The starting design was a 68-residue minibinder that laid its second and third helices against a helical face of the target, a PhyR sigma4 domain-containing protein from Xaviernesmea.

Target sequence: MHPAADSQNFMKDLVALLPRLRRFAMTLCPSAKAADEMVGAVSLRALAHGQPAADIRLDAWVYRLMRALRQESLVLAPESQSIEAAARIIPLPSGSSAAFLLVNVEKFSYEVAADILGIPHEAVMRQVAEARMSFAAQETKTFEKRA

Starting binder: SEFDELEEALEKLVKTTPDPEYKSYFRAFLNMLKRRRKARKKAGESEEDSEEVKQLKQFLKALLESIQ

Computed backbone of the complex, before any changes:
């Protein structure tokens, strides 16, 4: 934890991340309601932790917290809580959309994206490629339907 | 209590905030706070956590300043 003046900057930086966190959560959650709840939970976790070390990128660090919170909820939900409560916390479909967002929209390197997602570098490359193919196939279907 | 005051403030913000994105943030924080308080009561834990309330108030203030 850094001394006093940095905690106000931390709060402002975290607030500035909220729209990006919501977009990332949308790639991980089946609904906007679930994504908003995930953003709230991650924000509270970040607040409880406090400012990370100065050499750590805040955005990547918060994204890693989101993944970590998802893992905790999956471990806890099957054993200790109702299905309804677990469904409200973090339902995470695995998918190429999250990898695509991190690499192509957020412009993280493949290595940083792999660290955020907790998967090998090669898996990130594969998931990004899958997302690109899915978008291309979707564009073809849209064009054919209009025709 | 301080938690009751925070919930009331969030409820007013949910009702009065016109921007749907910010409204959704306030609703999410309100629902999360309610769930955490209920879980603490069920587990027999103390509701009094003045550090968490302080941090949430500071964060909410920063969020409100970003709207203006």
């Amino acid at each position: 934890m850094h001394p006093a003046a940095d905690s106000q900057n931390f709060m402002k930086d975290l607030v500035a991340l909220l729209p990006r966190l919501r977009r990332f959560a949308m790639t991980l959650c089946p609904s906007a309601k679930a994504a908003d709840e995930m953003v709230g939970a991650v924000s509270l976790r970040a607040l409880a932790h406090g400012q990370p070390a100065a050499d750590i990128r805040l955005d990547a660090w918060v994204y890693r917290l989101m993944r970590a919170l998802r893992q905790e909820s999956l471990v806890l939900a099957p054993e200790s809580q109702s299905i309804e409560a677990a469904a409200r916390i973090i339902p995470l479909p695995s998918g190429s959309s999250a990898a695509f967002l991190l690499v192509n929209v957020e412009k993280f390197s493949y290595e940083v994206a792999a660290d955020i997602l907790g998967i090998p570098h090669e898996a990130v490359m594969r998931q990004v490629a899958e997302a690109r193919m899915s978008f291309a196939a979707q564009e073809t279907k849209t064009f054919e339907k209009r025709a | 209590s301080e938690f009751d005051e925070l919930e009331e403030a969030l409820e007013k913000l949910v009702k009065t905030t016109p921007d749907p994105e910010y409204k959704s943030y306030f609703r999410a924080f309100l629902n999360m706070l309610k769930r955490r308080r209920k879980a603490r009561k069920k587990a027999g834990e103390s509701e009094e956590d003045s550090e968490e309330v302080k941090q949430l108030k500071q964060f909410l203030k920063a969020l409100l300043e970003s709207i203006q």

All structures and effects on binding here were computed from a model's assessment of the interface, not measured.

On binder helix 3, Phe59 sat in a largely hydrophobic patch formed by target Met11, Leu14, Val15, Leu18, Ser43 and Leu47. From helix 2, Phe29 and Met32 covered the surface around target Gly40, while Arg35 made a salt bridge with target Glu37. Each candidate was built on the running best, initially this design.

Introduced into this binder, Leu56Ile was predicted to be neutral for binding. Both side chains rested against target Leu44 from helix 3, so moving the branch point apparently mattered little. The starting design stayed.

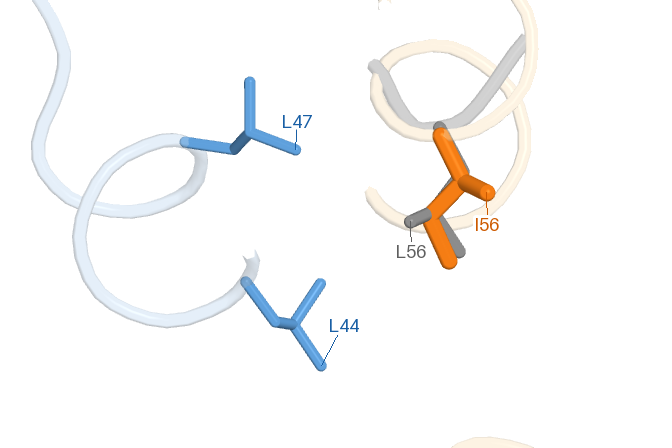
Leu56Ile beside target Leu44 and Leu47, with the old side chain gray, the new one orange and target residues blue. These views use one predicted model apiece and draw its polar contacts as dashes; the description keeps to bonds found in a majority of the models.

Predicted affinity for the Tyr25Leu candidate stayed about the same. On helix 2, leucine kept the tyrosine's contact with target Leu18 and traded target Arg22 for Val39, suggesting that the ring was dispensable. The swap was not adopted on its own.

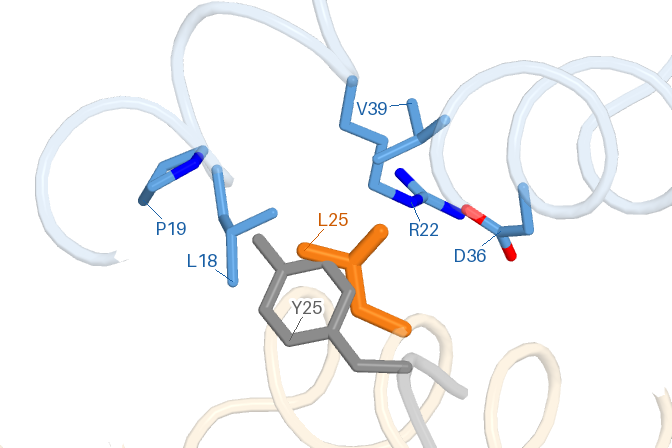
Tyr25Leu with target Leu18, Pro19, Arg22, Asp36 and Val39.

With Glu21Asp, Tyr25Phe, Ala28Met and Leu56Lys, the modelled bond with the target was far weaker than in the running best. The binder could not be placed reliably, leaving no new contacts to interpret. A charge beside target Leu44, or crowding near target Asp36, might have contributed, but neither was tested alone.

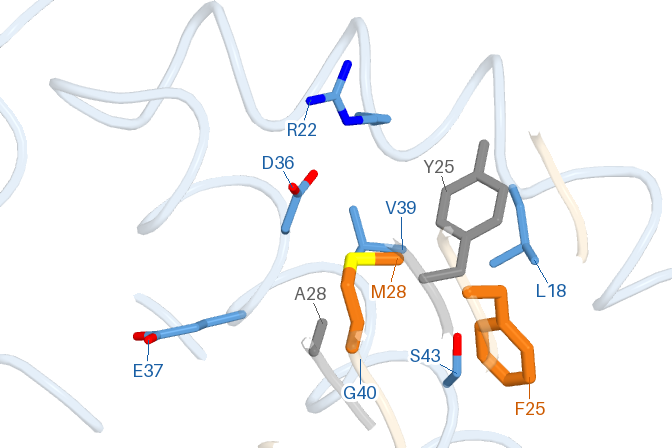
Tyr25Phe and Ala28Met near target Leu18, Arg22, Asp36 and Glu37.

In the candidate combining Tyr25Leu, Gln55Lys, Leu56Ile and Gln58Glu, predicted recognition of the target improved. On helix 3, Lys55 preserved the hydrogen bond to the backbone of target Leu47, and Glu58 formed one to target Ser7, where glutamine had only grazed target Met11. Leu25 and Ile56 packed as they had singly. Elsewhere, binder Glu21 gained a salt bridge to target Arg22, and binder Ser24 a hydrogen bond to target Asp36.

Since the swaps at 25 and 56 had each been neutral, the new charged residues were plausible contributors, though the gain may have needed the combination. All four were carried forward.

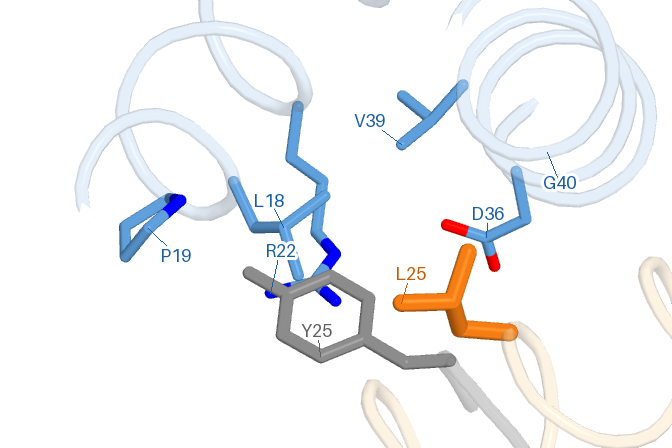
Tyr25Leu among target Leu18, Arg22, Asp36, Val39 and Gly40.

Computed binding after Leu25Tyr, Lys55Arg, Glu58Leu and Phe59Val was far worse than that of the running best. No dependable arrangement of the complex emerged. Valine would fill much less of the hydrophobic patch than Phe59, and Leu58 could not offer target Ser7 a side-chain hydrogen bond, but these explanations remained inferences.

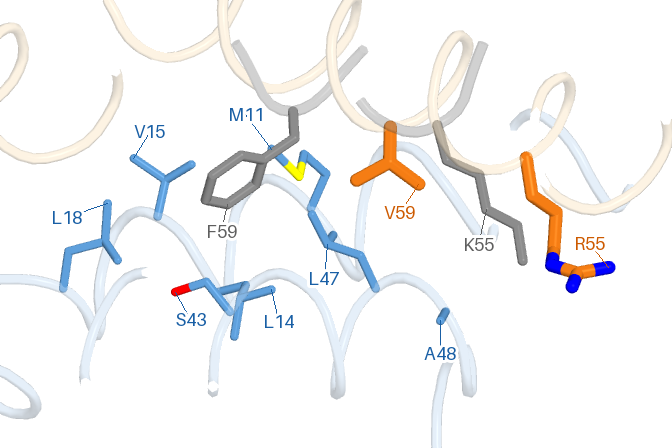
Phe59Val and Lys55Arg with target Met11, Leu14, Val15, Leu18 and Leu47.

Given Glu52Leu, the candidate was expected to surpass the running best in binding the target. This helix 3 glutamate had no consistent partner in the running best, whereas leucine settled against target Leu47 and Ala48. Binder Phe29 also reached target Leu47. Matching a nonpolar side chain to nonpolar surface seemingly outweighed contacts lost elsewhere with target Leu18 and Leu44, and Leu52 was kept.

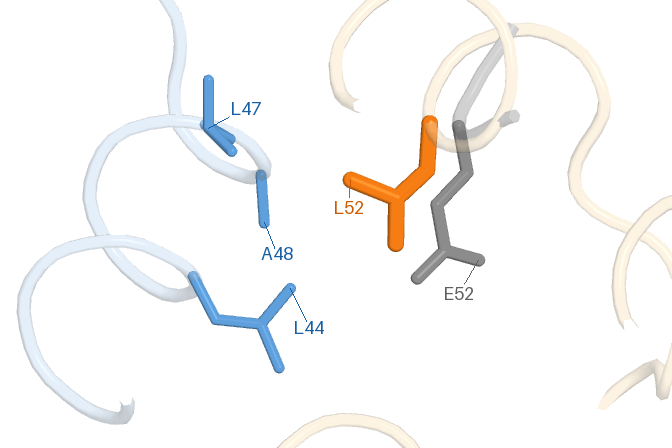
Glu52Leu beside target Leu44, Leu47 and Ala48.

Phe59Leu on its own was a large setback for predicted binding. Leucine still touched target Leu14, Val15 and Leu47 and picked up target Met11, but no longer reached target Leu18. Binder Phe29 also came away from target Leu44 and Leu47. Hydrophobicity alone did not appear sufficient: the broad ring probably both filled the patch and helped seat its neighbours.

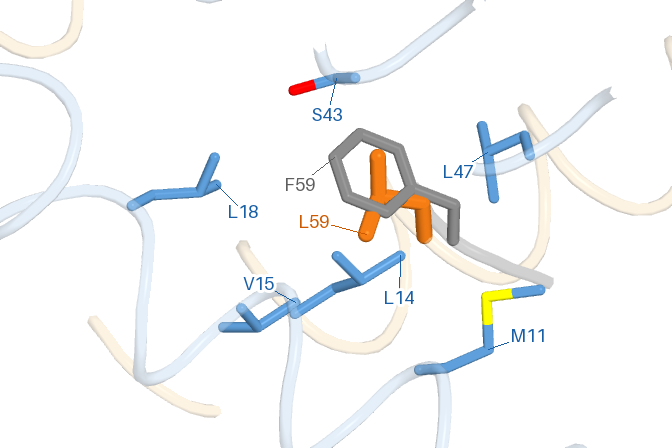
Phe59Leu among target Met11, Leu14, Val15, Leu18, Ser43 and Leu47.

Predicted affinity for the Ala39Glu candidate went down. Neither residue at this helix 2 position steadily touched the target. Binder Met32 lost its contact with target Glu37 while other packing appeared, so the contacts gave no clear explanation.

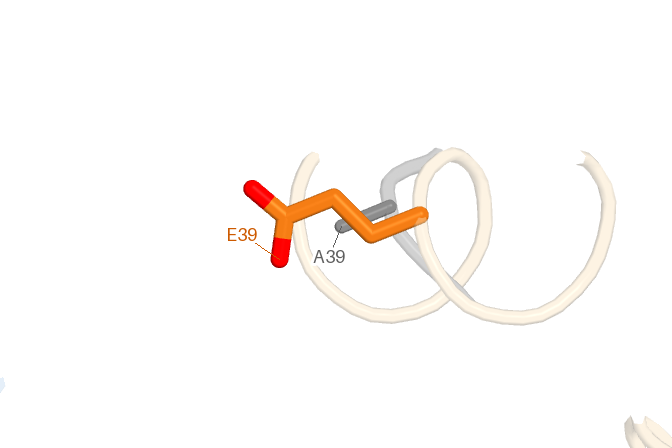
Ala39Glu, with no target residue near enough to draw.

With Leu60Ile, the computed association was weaker than in the running best. This helix 3 position had no stable target contact either way, yet binder Ser24 lost its hydrogen bond to target Asp36, and binder Ala28 its packing there. The beta-branched isoleucine may have altered how the binder's own helices fitted together.

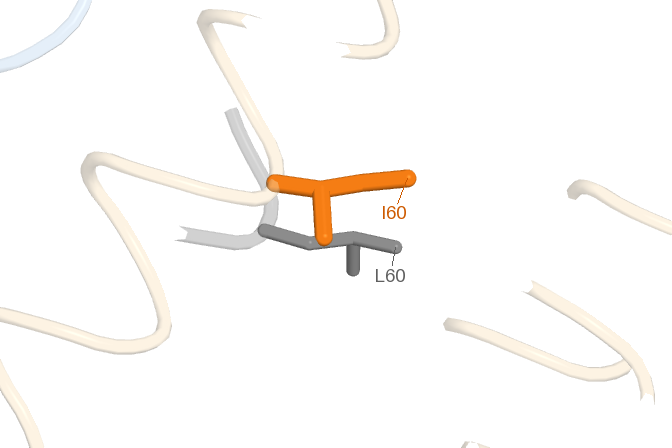
Leu60Ile, with no target residue within drawing range.

In the Met32Ala, Arg36Ser and Ser66Ala candidate, modelled recognition was about equal to that of the running best. Met32 had covered target Glu37, Gly40 and Ala41, and alanine retained only the last. Ser36 merely brushed target Leu44, where arginine had packed, and position 66 stayed marginal beside target Val15. The two long helix 2 side chains seemed dispensable in this combination, but the running best stood.

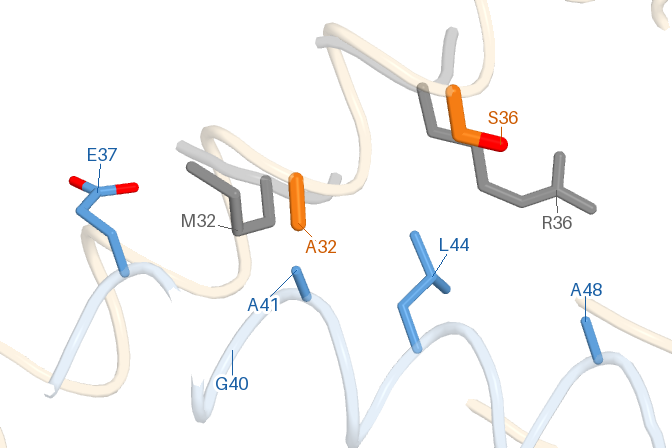
Met32Ala and Arg36Ser facing target Glu37, Gly40, Ala41 and Leu44.

Predicted binding after Pro18Lys, Arg36Ser, Lys55Arg and Phe59Tyr was on par with that of the running best. Tyr59 lost target Leu18 but kept the ring's other contacts and hydrogen-bonded to target Ser43. Arg55 added hydrogen bonds to the backbone of target Leu47 and Ala48, Ser36 largely let go of target Leu44, and loop position 18 had no steady partner. Keeping an aromatic ring at 59 may explain the tolerance. The extra hydrogen bonds brought no net gain, and nothing was carried forward.

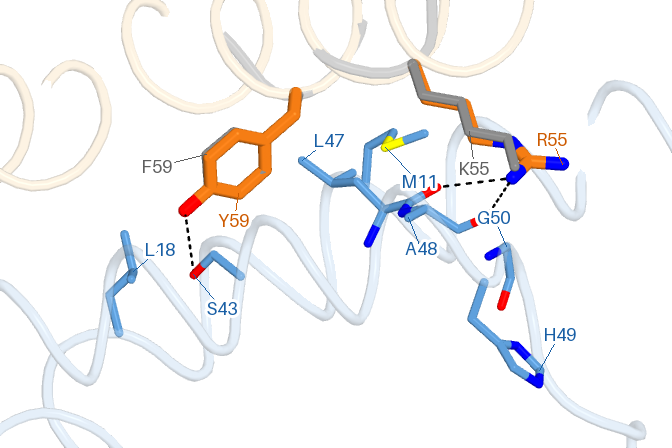
Phe59Tyr and Lys55Arg with target Met11, Ser43, Leu47, Ala48 and Gly50.

Given Phe29Val, Leu52Phe and Ala62Phe, the candidate was expected to fall far short of the running best. Phe29 had lain across target Ser43, Leu44 and Leu47, whereas valine scarcely reached target Gly40. Phe52 held target Ala48 but lost target Leu47, and Phe62 added target Lys12 to its contact with target Met11. Thinner packing around target Leu47 was a plausible cause, though no swap was isolated.

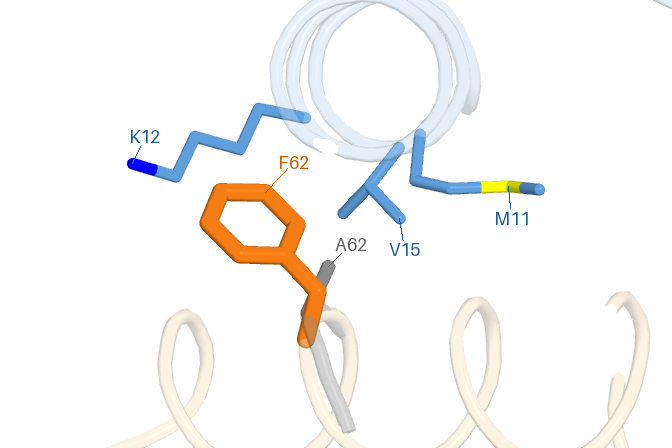
Ala62Phe beside target Met11, Lys12 and Val15.

Together, Ala28His, Phe29Glu and Glu58Val were a major setback for modelled binding. The complex was too uncertain to read contacts from. Glutamate at 29 would put a charge where a ring had covered target leucines, which is usually costly, but the changes facing target Asp36 and Met11 could also have mattered.

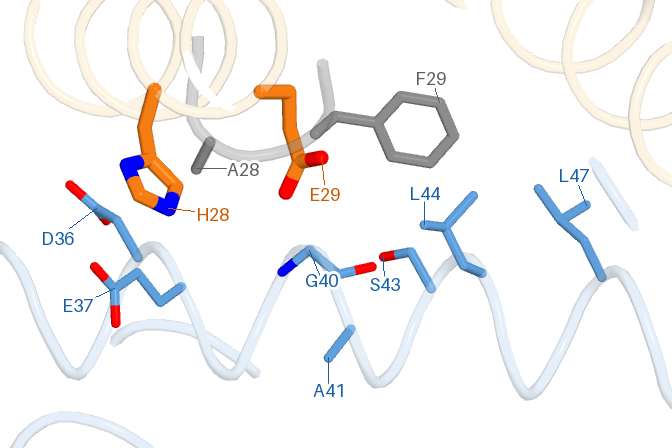
Phe29Glu and Ala28His near target Asp36, Glu37, Ser43, Leu44 and Leu47.

Predicted affinity for the Glu58Pro candidate dropped sharply. Glutamate had rested on target Met11, which proline hardly touched, and several helix 2 contacts shifted. Proline lacks the backbone amide hydrogen that a helix uses, so distortion of helix 3 right beside Phe59 was a likely reason.

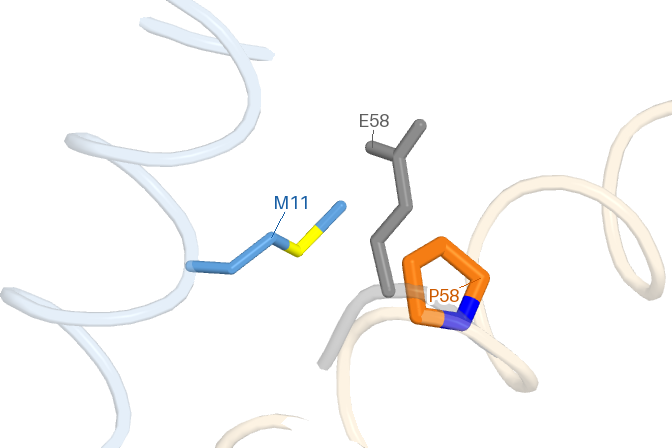
Glu58Pro next to target Met11.

With Glu21Asp, Phe29Asp, Glu58Pro and Phe59Asn, the predicted hold on the target was far weaker than in the running best. No trustworthy placement was found. Both interface phenylalanines had become small polar residues, the proline was back, and the salt-bridge partner of target Arg22 was shortened, leaving several possible causes.

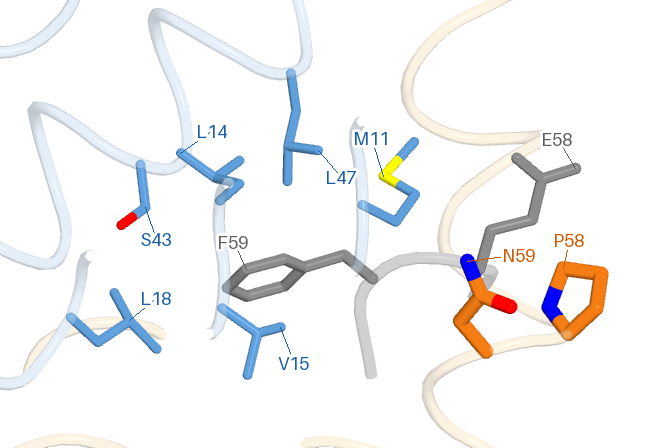
Phe59Asn and Glu58Pro laid onto the earlier design's pose, with target Met11, Leu14, Val15, Leu18 and Leu47.

In the Leu6Asn, Met32Ala and Leu63Met candidate, computed recognition improved over the running best. Position 6 on helix 1 had no regular target contact before or after. Ala32 kept only target Gly40, and Met63 just skimmed target Val15, where leucine had packed against target Val15 and Leu18. Binder Phe59 lost target Leu18, but binder Leu25 gained it, and binder Tyr22 and Leu25 both met target Pro19.

The swaps may have let helix 2 settle differently. None could be credited alone, particularly as Met32Ala had already appeared in a neutral combination. All three entered the running best.

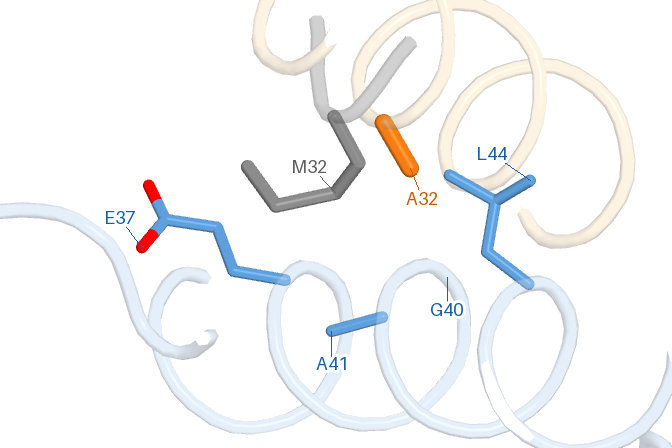
Met32Ala opposite target Glu37, Gly40, Ala41 and Leu44.

Modelled binding after Ala28Ile, Leu52Ile, Lys55Phe and Phe59Met was far worse than that of the running best. The binder's position could not be established with confidence. Losing the ring at 59 fitted the earlier pattern, although phenylalanine at 55 would also forfeit lysine's hydrogen bond to the backbone of target Leu47.

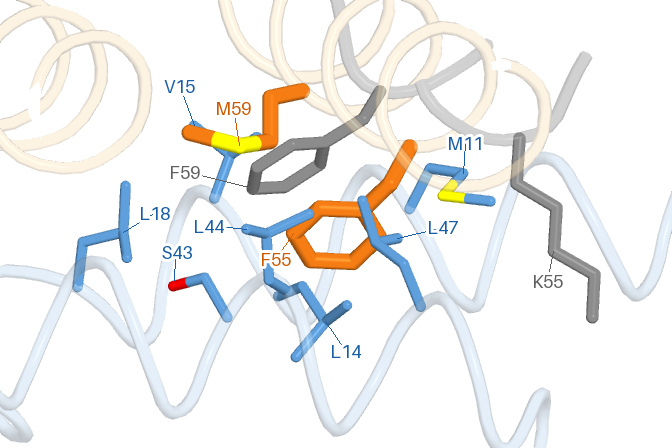
Lys55Phe and Phe59Met laid onto the earlier design's pose, with target Met11, Leu14, Val15 and Leu47.

Given Leu52Met, the candidate was expected to roughly equal the running best in binding. Methionine covered target Leu47 and Ala48 as leucine had, suggesting that either nonpolar chain suited the site. A new salt bridge from binder Glu21 to target Arg23 and a hydrogen bond from binder Lys55 to the backbone of target Ala48 brought no clear advantage, so leucine stayed.

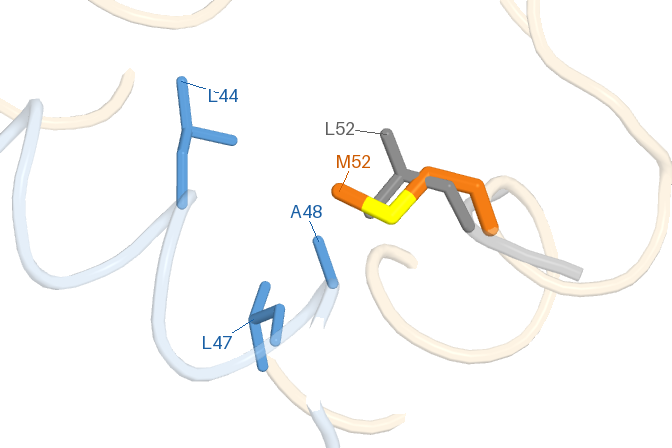
Leu52Met beside target Leu44, Leu47 and Ala48.

The best design overall carried Leu6Asn, Tyr25Leu, Met32Ala, Glu52Leu, Gln55Lys, Leu56Ile, Gln58Glu and Leu63Met. Its interface was confidently modelled, and its predicted binding was far better than at the start.

Final binder: SEFDENEEALEKLVKTTPDPEYKSLFRAFLNALKRRRKARKKAGESEEDSELVKKIKEFLKAMLESIQ

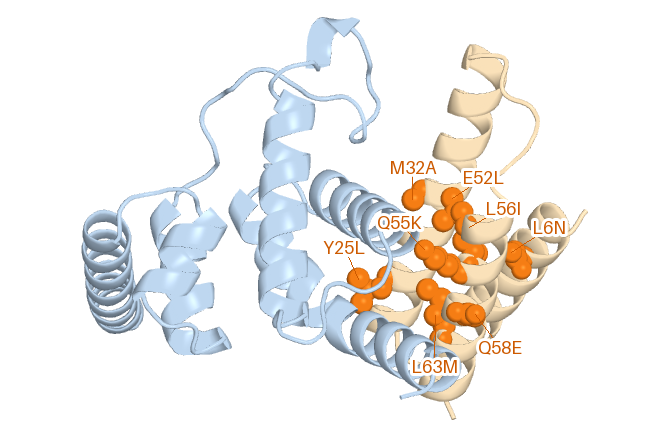
The whole final complex, with the target pale blue, the binder pale orange and side chains that differ from the start as orange spheres.

The predictions favored a binder built around an aromatic ring at 59, set against target Met11, Leu14, Val15 and Leu47. Tyrosine was tolerated there in one combination, but leucine alone was not. They also favored leucine or methionine at 52 over target Leu47 and Ala48, and apparently Phe29 across target Ser43, Leu44 and Leu47, though that position was only ever changed alongside others.

Around that core, the favored design had Leu25 against target Leu18 and Pro19, a small Ala32 over target Gly40, Lys55 donating a hydrogen bond to the backbone of target Leu47, and Glu58 accepting one from target Ser7. These all arrived in groups, so their individual value was less certain. The predictions argued against small or polar replacements for Phe29 and Phe59, proline within helix 3, and swaps such as Ala39Glu and Leu60Ile, which lowered expected binding without steadily touching the target.